Redesigning a nanobody against a molybdopterin synthase subunit

The target, the molybdopterin synthase sulfur carrier subunit from Acidobacteriota: MRVQVLFFGVLRDLVGRASETLELDEDATVADVLEHYQSRIPKIREMLPSLALSVNQHYSGPGAVLGNGDEVALLPPVSGGACR

The starting nanobody: QVQLQESGGGLVQAGGSLRLTCALSERISNGYLLGWFRQPPGKEREFVASLYLKSGNTHYTDSVKGRFTISRDNAENTLYLQMNSLKTEDTAVYYCAAIDLSSRDSFGPYTYWGQGTQVTVSS

Structure prediction before any mutation:
Amino acid sequence: MRVQVLFFGVLRDLVGRASETLELDEDATVADVLEHYQSRIPKIREMLPSLALSVNQHYSGPGAVLGNGDEVALLPPVSGGACR
Amino acid sequence: QVQLQESGGGLVQAGGSLRLTCALSERISNGYLLGWFRQPPGKEREFVASLYLKSGNTHYTDSVKGRFTISRDNAENTLYLQMNSLKTEDTAVYYCAAIDLSSRDSFGPYTYWGQGTQVTVSS
Repeated sequence: MRVQVLFFGVLRDLVGRASETLELDEDATVADVLEHYQSRIPKIREMLPSLALSVNQHYSGPGAVLGNGDEVALLPPVSGGACR
Repeated sequence: QVQLQESGGGLVQAGGSLRLTCALSERISNGYLLGWFRQPPGKEREFVASLYLKSGNTHYTDSVKGRFTISRDNAENTLYLQMNSLKTEDTAVYYCAAIDLSSRDSFGPYTYWGQGTQVTVSS
């Protein structure tokens, strides 16, 4: 299956683009997306404990199962809900 | 929930060896990514090594490759970091971390940290 991966903040700089398509096995999770990028871009390993994750614009845990065409966002630490 | 406690730190001469141990308070699933991080004096915490239990895959930061080995006994709730050929630049507080990559919790923490153990390498 294929998913769209979105990169924000410093992750956009580290990957070198705002988004890309990733091919995954059936029943892959957000964790499989994380494993792909930590293998490819070692600097991301330092951020893994603190990344926020979303699937189709809803916050998600790394165990969330992905479907074909899903949009996965990798978000550096953010102040959720803050308006200032 | 999962509590982690590091041990085995101390003072060691350059070229020496040290083994760090991280005790986990309970059994964990194979969906966990276990890791070691360190914070050198005056610097940010940095990645050292990781072990993904599901795959057995390991990763190491370049400066420790060939010198450090991350491992776990499948029968134990214990993570190890074997550190050989230690250098003064390895001086840091070492933290173990357990990252629950199977967590579906949208808002809860999925990463648990130990309190840290000091490693000091003298010349």

The binder's CDR2 meets a helical patch around the target's Glu35 and Arg45, while CDR3 lies against target loops carrying Pro49, Tyr59, Pro62 and Gly63. Numbering is sequential along each chain, with no antibody scheme. Nothing here is measured; structures and outcomes alike are computed. Each trial edits the parent, the best binder so far.

Is the Y52W, F107Y, G108I variant a predicted upgrade or downgrade? A large downgrade. In the parent, Tyr52 grazes the target's Glu35, Phe107 rests on its Tyr59, and Gly108 makes no lasting contact. The variant has no reliable placement, so contacts cannot explain the loss.

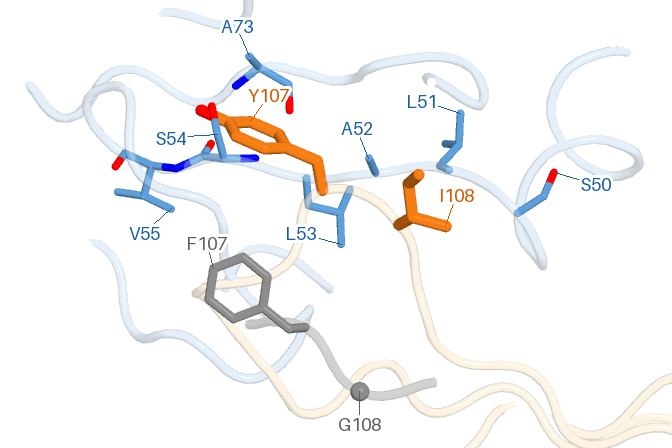
F107Y and G108I overlaid on the parent's pose near target Ser50 to Val55, with old side chains gray, new ones orange and the target blue. Throughout, dashed lines are the polar contacts of just the one model drawn; the text follows the consensus of the predictions, so the two can differ.

Do L33W, D100N and S103R weaken or strengthen modelled binding? Neither; it holds about steady. Trp33 in CDR1 hydrogen-bonds to the target's Gln38 and packs against Leu48 and Pro49, improving on leucine's light touch without evident benefit. Position 100 still skims target Pro62, and 103 keeps its backbone bond to Gly63. The parent stays.

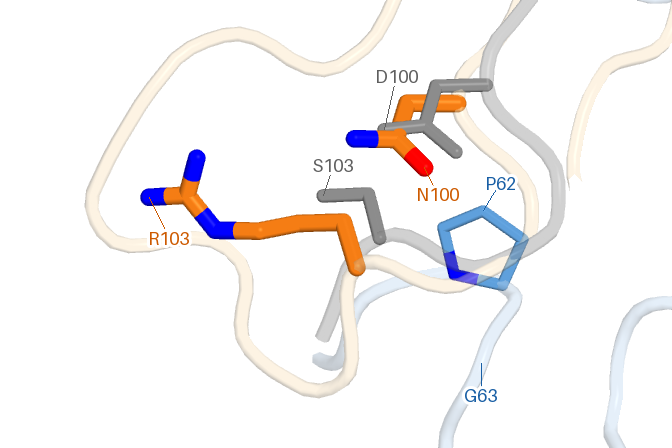
S103R and D100N beside target Pro62 and Gly63.

What is the likely effect of Y52Q, S103L and R104K? Likely a large loss in binding. The edits remove an aromatic ring from CDR2 and alter both Ser103 and Arg104, which meet the target's Gly63. No convincing complex emerges to show which matters.

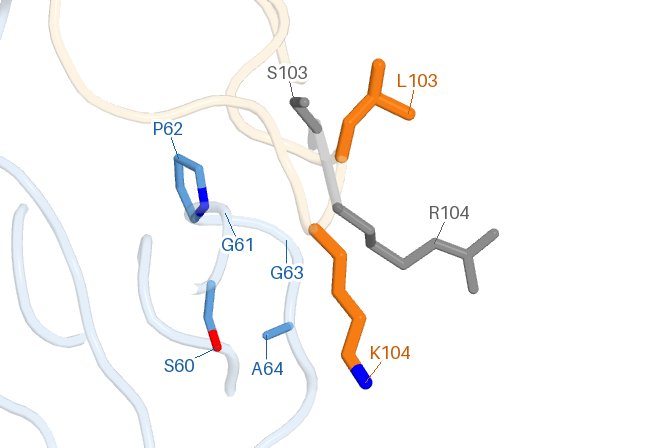
R104K and S103L near target Ser60 to Ala64.

Is it true that S103A, S106F and Y110L would impair recognition? True; it is predicted to suffer greatly. Ala103 keeps the backbone bond. Phe106 packs against the target's Tyr59 and Ser60 but loses serine's hydrogen bond, while Leu110 gives up tyrosine's bond to target Leu51 and its packing on Leu53. Losing these hydroxyl groups may contribute.

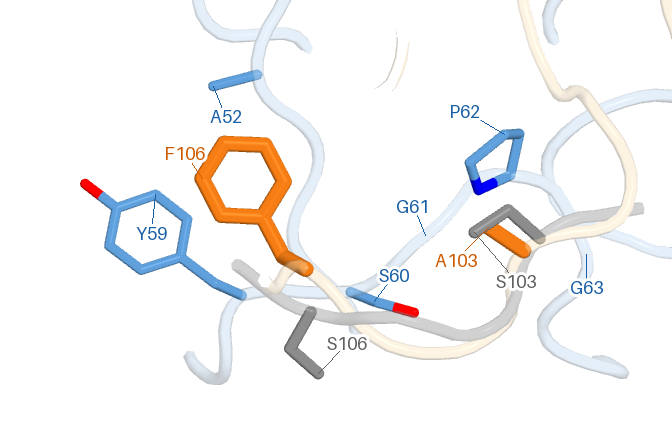
S106F and S103A near target Tyr59, Ser60 and Gly63.

How does the D100Y, D105S, Y110M variant compare with the parent in predicted affinity? It falls far short. Both aspartates only brush the target, whereas Tyr110 both bonds and packs. Its loss is a plausible cause, though the variant's position is too uncertain to tell.

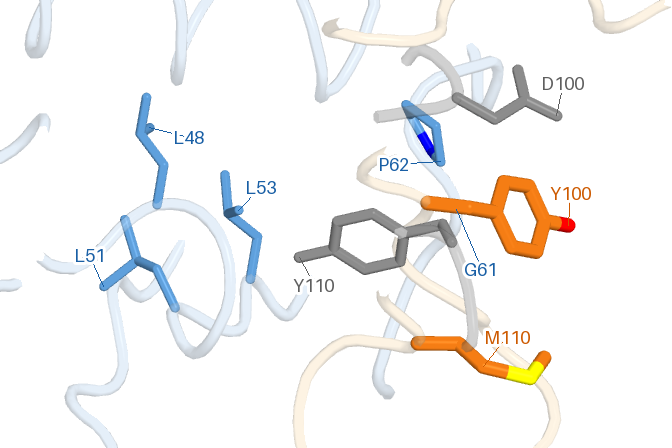
Y110M and D100Y near target Leu51, Leu53 and Pro62.

Do I28V, Y52W and F107Y weaken the computed interaction? No, it tightens greatly, and this variant becomes the parent. Where tyrosine hardly reached Glu35, Trp52 packs against the target's Leu34, Glu35, Gln38 and Leu48, and the binder's His59 gains a hydrogen bond to Gln38. The larger ring plausibly covers this partly nonpolar patch better. Neither Val28 nor Tyr107 makes lasting contact, but no edit is tested alone, and Y52W and F107Y fared badly alongside G108I.

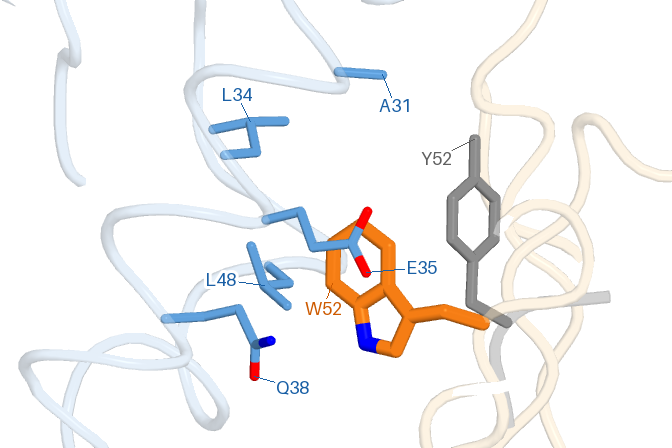
Y52W among target Leu34, Glu35, Gln38 and Leu48.

Is the W52Y, D105S, Y110E variant an expected upgrade or downgrade? A steep downgrade. Restoring tyrosine at 52 leaves only glancing contact with the target's Ala31 and Glu35. Glu110 abandons the packing on target Pro62, Ser105 stays peripheral, and the binder's His59 loses its bond to Gln38. This supports a role for tryptophan without isolating it.

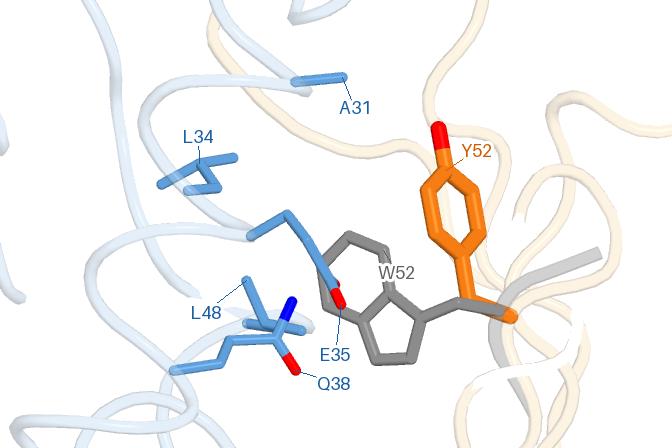
W52Y near target Ala31, Glu35 and Leu48.

Do S55G, D100Y and L101G weaken or strengthen predicted binding? They weaken it sharply, leaving no dependable pose. Glycines remove Ser55's hydroxyl, a partner for the target's Glu35, and Leu101's side chain, which packs against its Ala31 and Pro62. Added flexibility or the bulk of Tyr100 may also hurt.

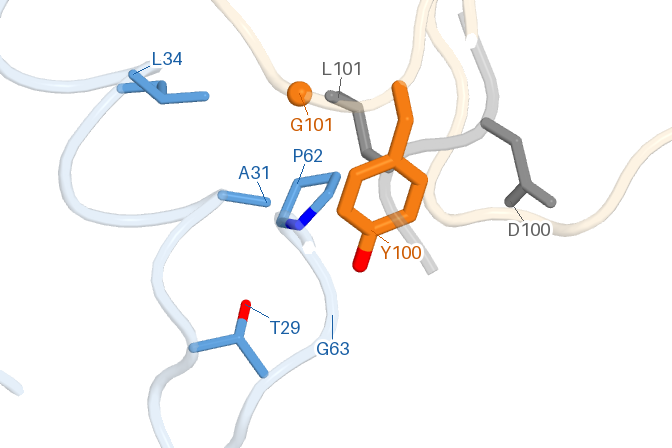
L101G and D100Y overlaid on the parent's pose near target Ala31 and Pro62.

What is the likely effect of D100G, S102A and D105N? Likely a loss in binding. These CDR3 positions make only faint contacts, yet the binder shifts: its Leu101 leaves target Pro62, and its His59 loses a bond to Arg45. New contacts, including a salt bridge from binder Lys54 to target Asp27, apparently fail to compensate. The replaced residues may help shape the loop.

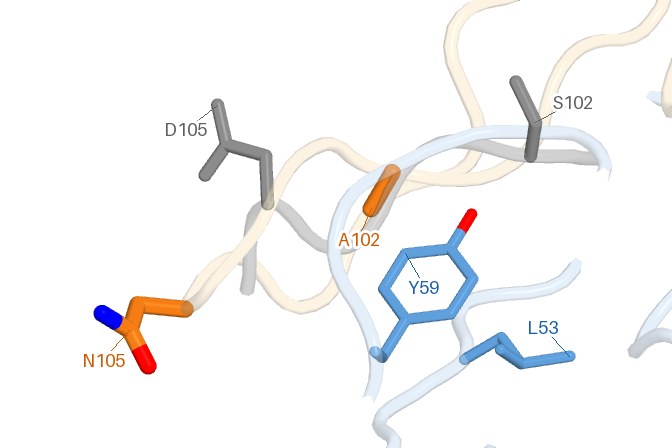
S102A and D105N near target Leu53 and Tyr59, with the parent overlaid on the new pose.

Would N57G, R104P and S106T impair recognition? Yes, severely in the model, which cannot place the variant with confidence. In the parent, Asn57 hydrogen-bonds to the target's Glu35, and Arg104 and Ser106 to the backbone at Gly63 and Tyr59. Glycine has no side chain to offer, and proline may distort the loop.

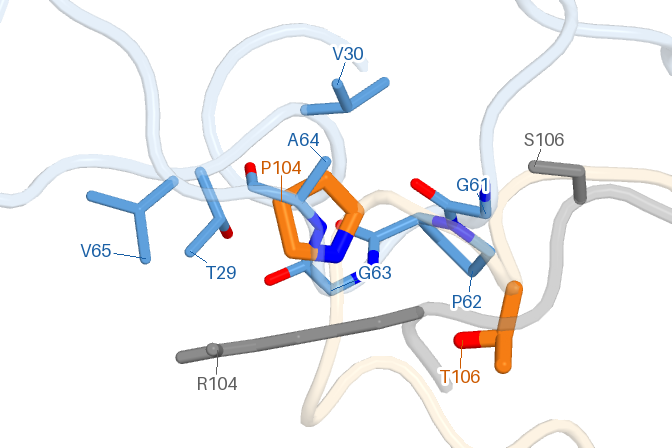
R104P and S106T overlaid on the parent's pose near target Gly61 to Val65.

How does the L101W, D105L, T111W variant compare in expected affinity? It trails the parent badly, with no credible pose. Tryptophans may crowd the spots where Leu101 meets the target's Ala31 and Pro62 and Thr111 bonds to its Pro49. Leu105 also removes a peripheral charge.

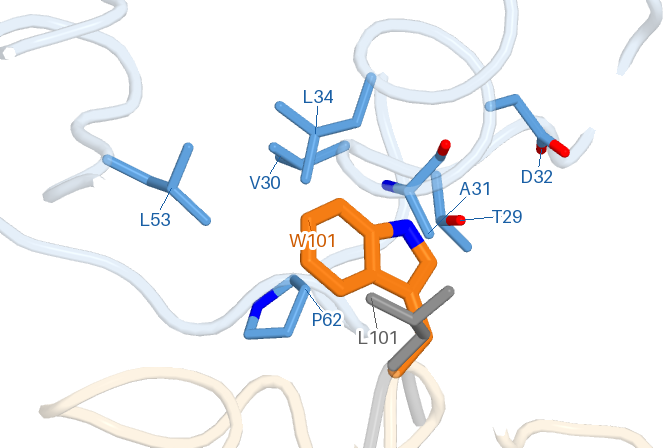
L101W overlaid on the parent's pose near target Ala31, Leu34 and Pro62.

Do W52R, L101F and T111V weaken the modelled interaction? Yes, greatly, and no trustworthy complex forms. Arginine puts charge where Trp52 covers target leucines, phenylalanine enlarges 101, and valine lacks the hydroxyl Thr111 offers the target's Pro49 backbone. Any could contribute.

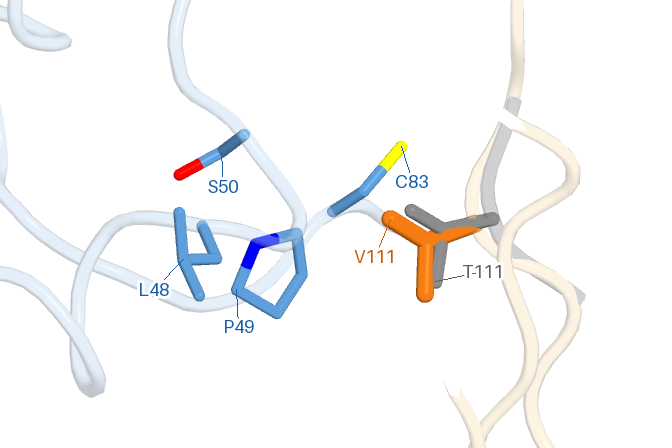
T111V overlaid on the parent's pose beside target Pro49.

Is the L33M, D105E, G108I variant a predicted upgrade or downgrade? An upgrade, and the new parent. Ile108 packs against the target's Ser50, Leu51 and Ala52, where glycine had no lasting contact, while Met33 and Glu105 remain marginal. The binder's Lys54 gains a salt bridge to target Asp32 and its Arg104 a backbone bond to Gly61, though its His59 leaves Arg45. Ile108 looks the likeliest contributor, yet this design contains all the edits of the poor first trial. Context evidently matters, in ways the contacts do not explain.

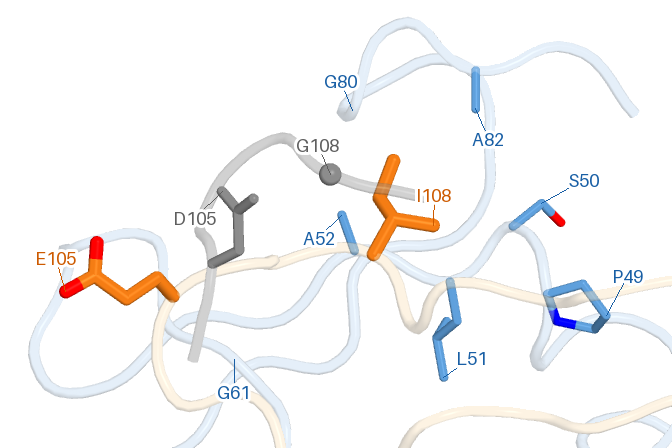
G108I and D105E near target Ser50 to Ala52 and Gly61, with the previous parent overlaid on the new pose.

Do M33L, L101S and Y107T weaken or strengthen computed binding? They weaken it heavily, leaving the pose unresolved. In this parent, Tyr107 packs against the target's Ala52, Tyr59 and Ser60 and makes a backbone bond to Leu53. Small polar residues at 101 and 107 probably cover too little surface; position 33 only skims target Leu48.

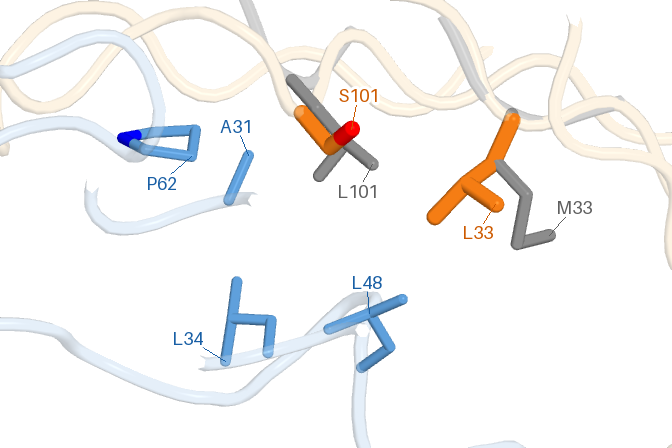
L101S and M33L overlaid on the parent's pose near target Ala31, Leu48 and Pro62.

What is the likely effect of W52R, L101F and Y107F? Likely a major loss in binding. Phe101 reaches further, to the target's Leu34 and Leu48, and Phe107 keeps most of tyrosine's contacts. Arg52, however, trades tryptophan's broad packing for contact with target Ala31 and a salt bridge to Asp32. The binder's Lys54, Ser55 and His59 lose their bonds to Asp32, Glu35 and Gln38, suggesting that the exchange disrupts CDR2.

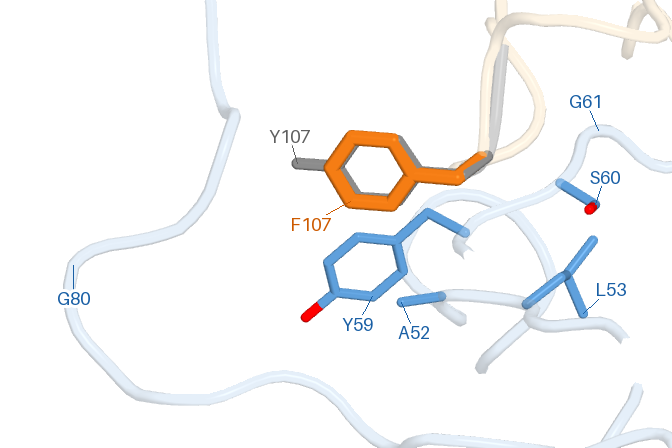
Y107F near target Ala52, Leu53 and Tyr59.

Would S103F, I108V and P109L impair recognition? Yes, it is predicted to drop steeply, with no clear pose. Valine shortens Ile108, leucine relaxes the backbone where Pro109 packs against the target's Leu53 and Pro62, and phenylalanine adds bulk beside its Gly63. The effects cannot be separated.

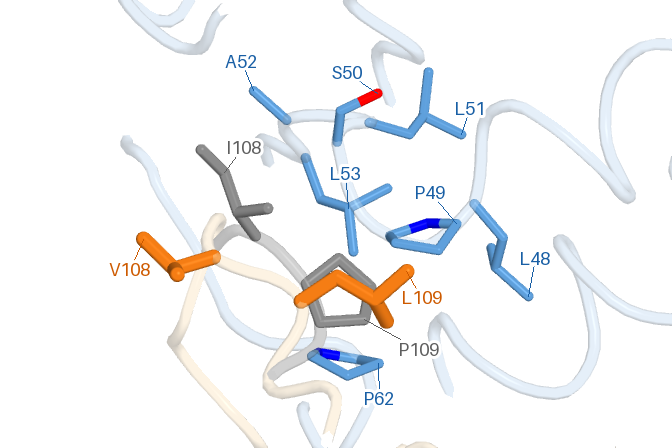
P109L and I108V overlaid on the parent's pose near target Ser50 to Leu53 and Pro62.

How does the H59L, Y107R, T111W variant compare in predicted affinity? It falls far below the parent and finds no reliable placement. Leucine cannot make His59's hydrogen bond to the target's Gln38, arginine replaces a well-packed ring, and tryptophan may again crowd target Pro49.

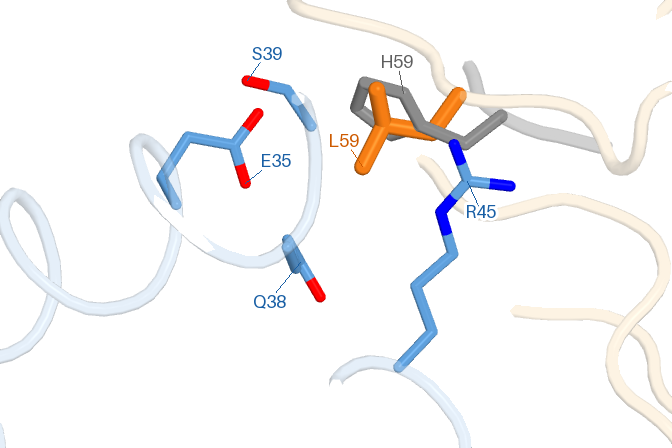
H59L near target Glu35, Gln38 and Arg45.

The best design carries I28V, L33M, Y52W, D105E, F107Y and G108I, and is predicted to bind far better than the start: QVQLQESGGGLVQAGGSLRLTCALSERVSNGYMLGWFRQPPGKEREFVASLWLKSGNTHYTDSVKGRFTISRDNAENTLYLQMNSLKTEDTAVYYCAAIDLSSRESYIPYTYWGQGTQVTVSS

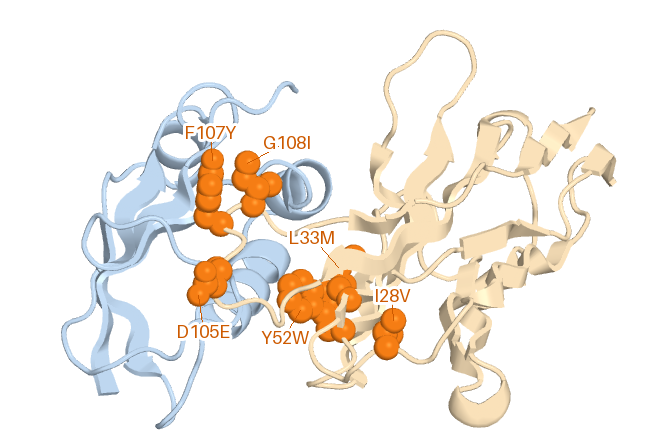
The final complex, with the target pale blue, the binder pale orange and changed side chains as orange spheres.

Against the target's helical patch, the predictions favor tryptophan at binder position 52, covering Leu34 and Leu48. Around it they favor polar partners: Lys54 for target Asp32, Ser55 and Asn57 for Glu35, and His59 for Gln38.

In CDR3, they favor leucine at 101 against target Ala31 and Pro62, tyrosine at 107 against Ala52 and Tyr59, isoleucine at 108 against Ser50 to Ala52, proline at 109 against Leu53 and Pro62, and compact threonine at 111 against Pro49. Binder residues 101, 103 and 104 make backbone bonds to target Gly61 or Gly63, so loop shape probably matters too.

The predictions disfavor smaller or charged residues at 52, shrinking or enlarging 101, losing the ring at 107, bulk at 111, and replacing Tyr110, although it is not among the final design's main contacts. Because edits always come in groups, each preference remains an inference.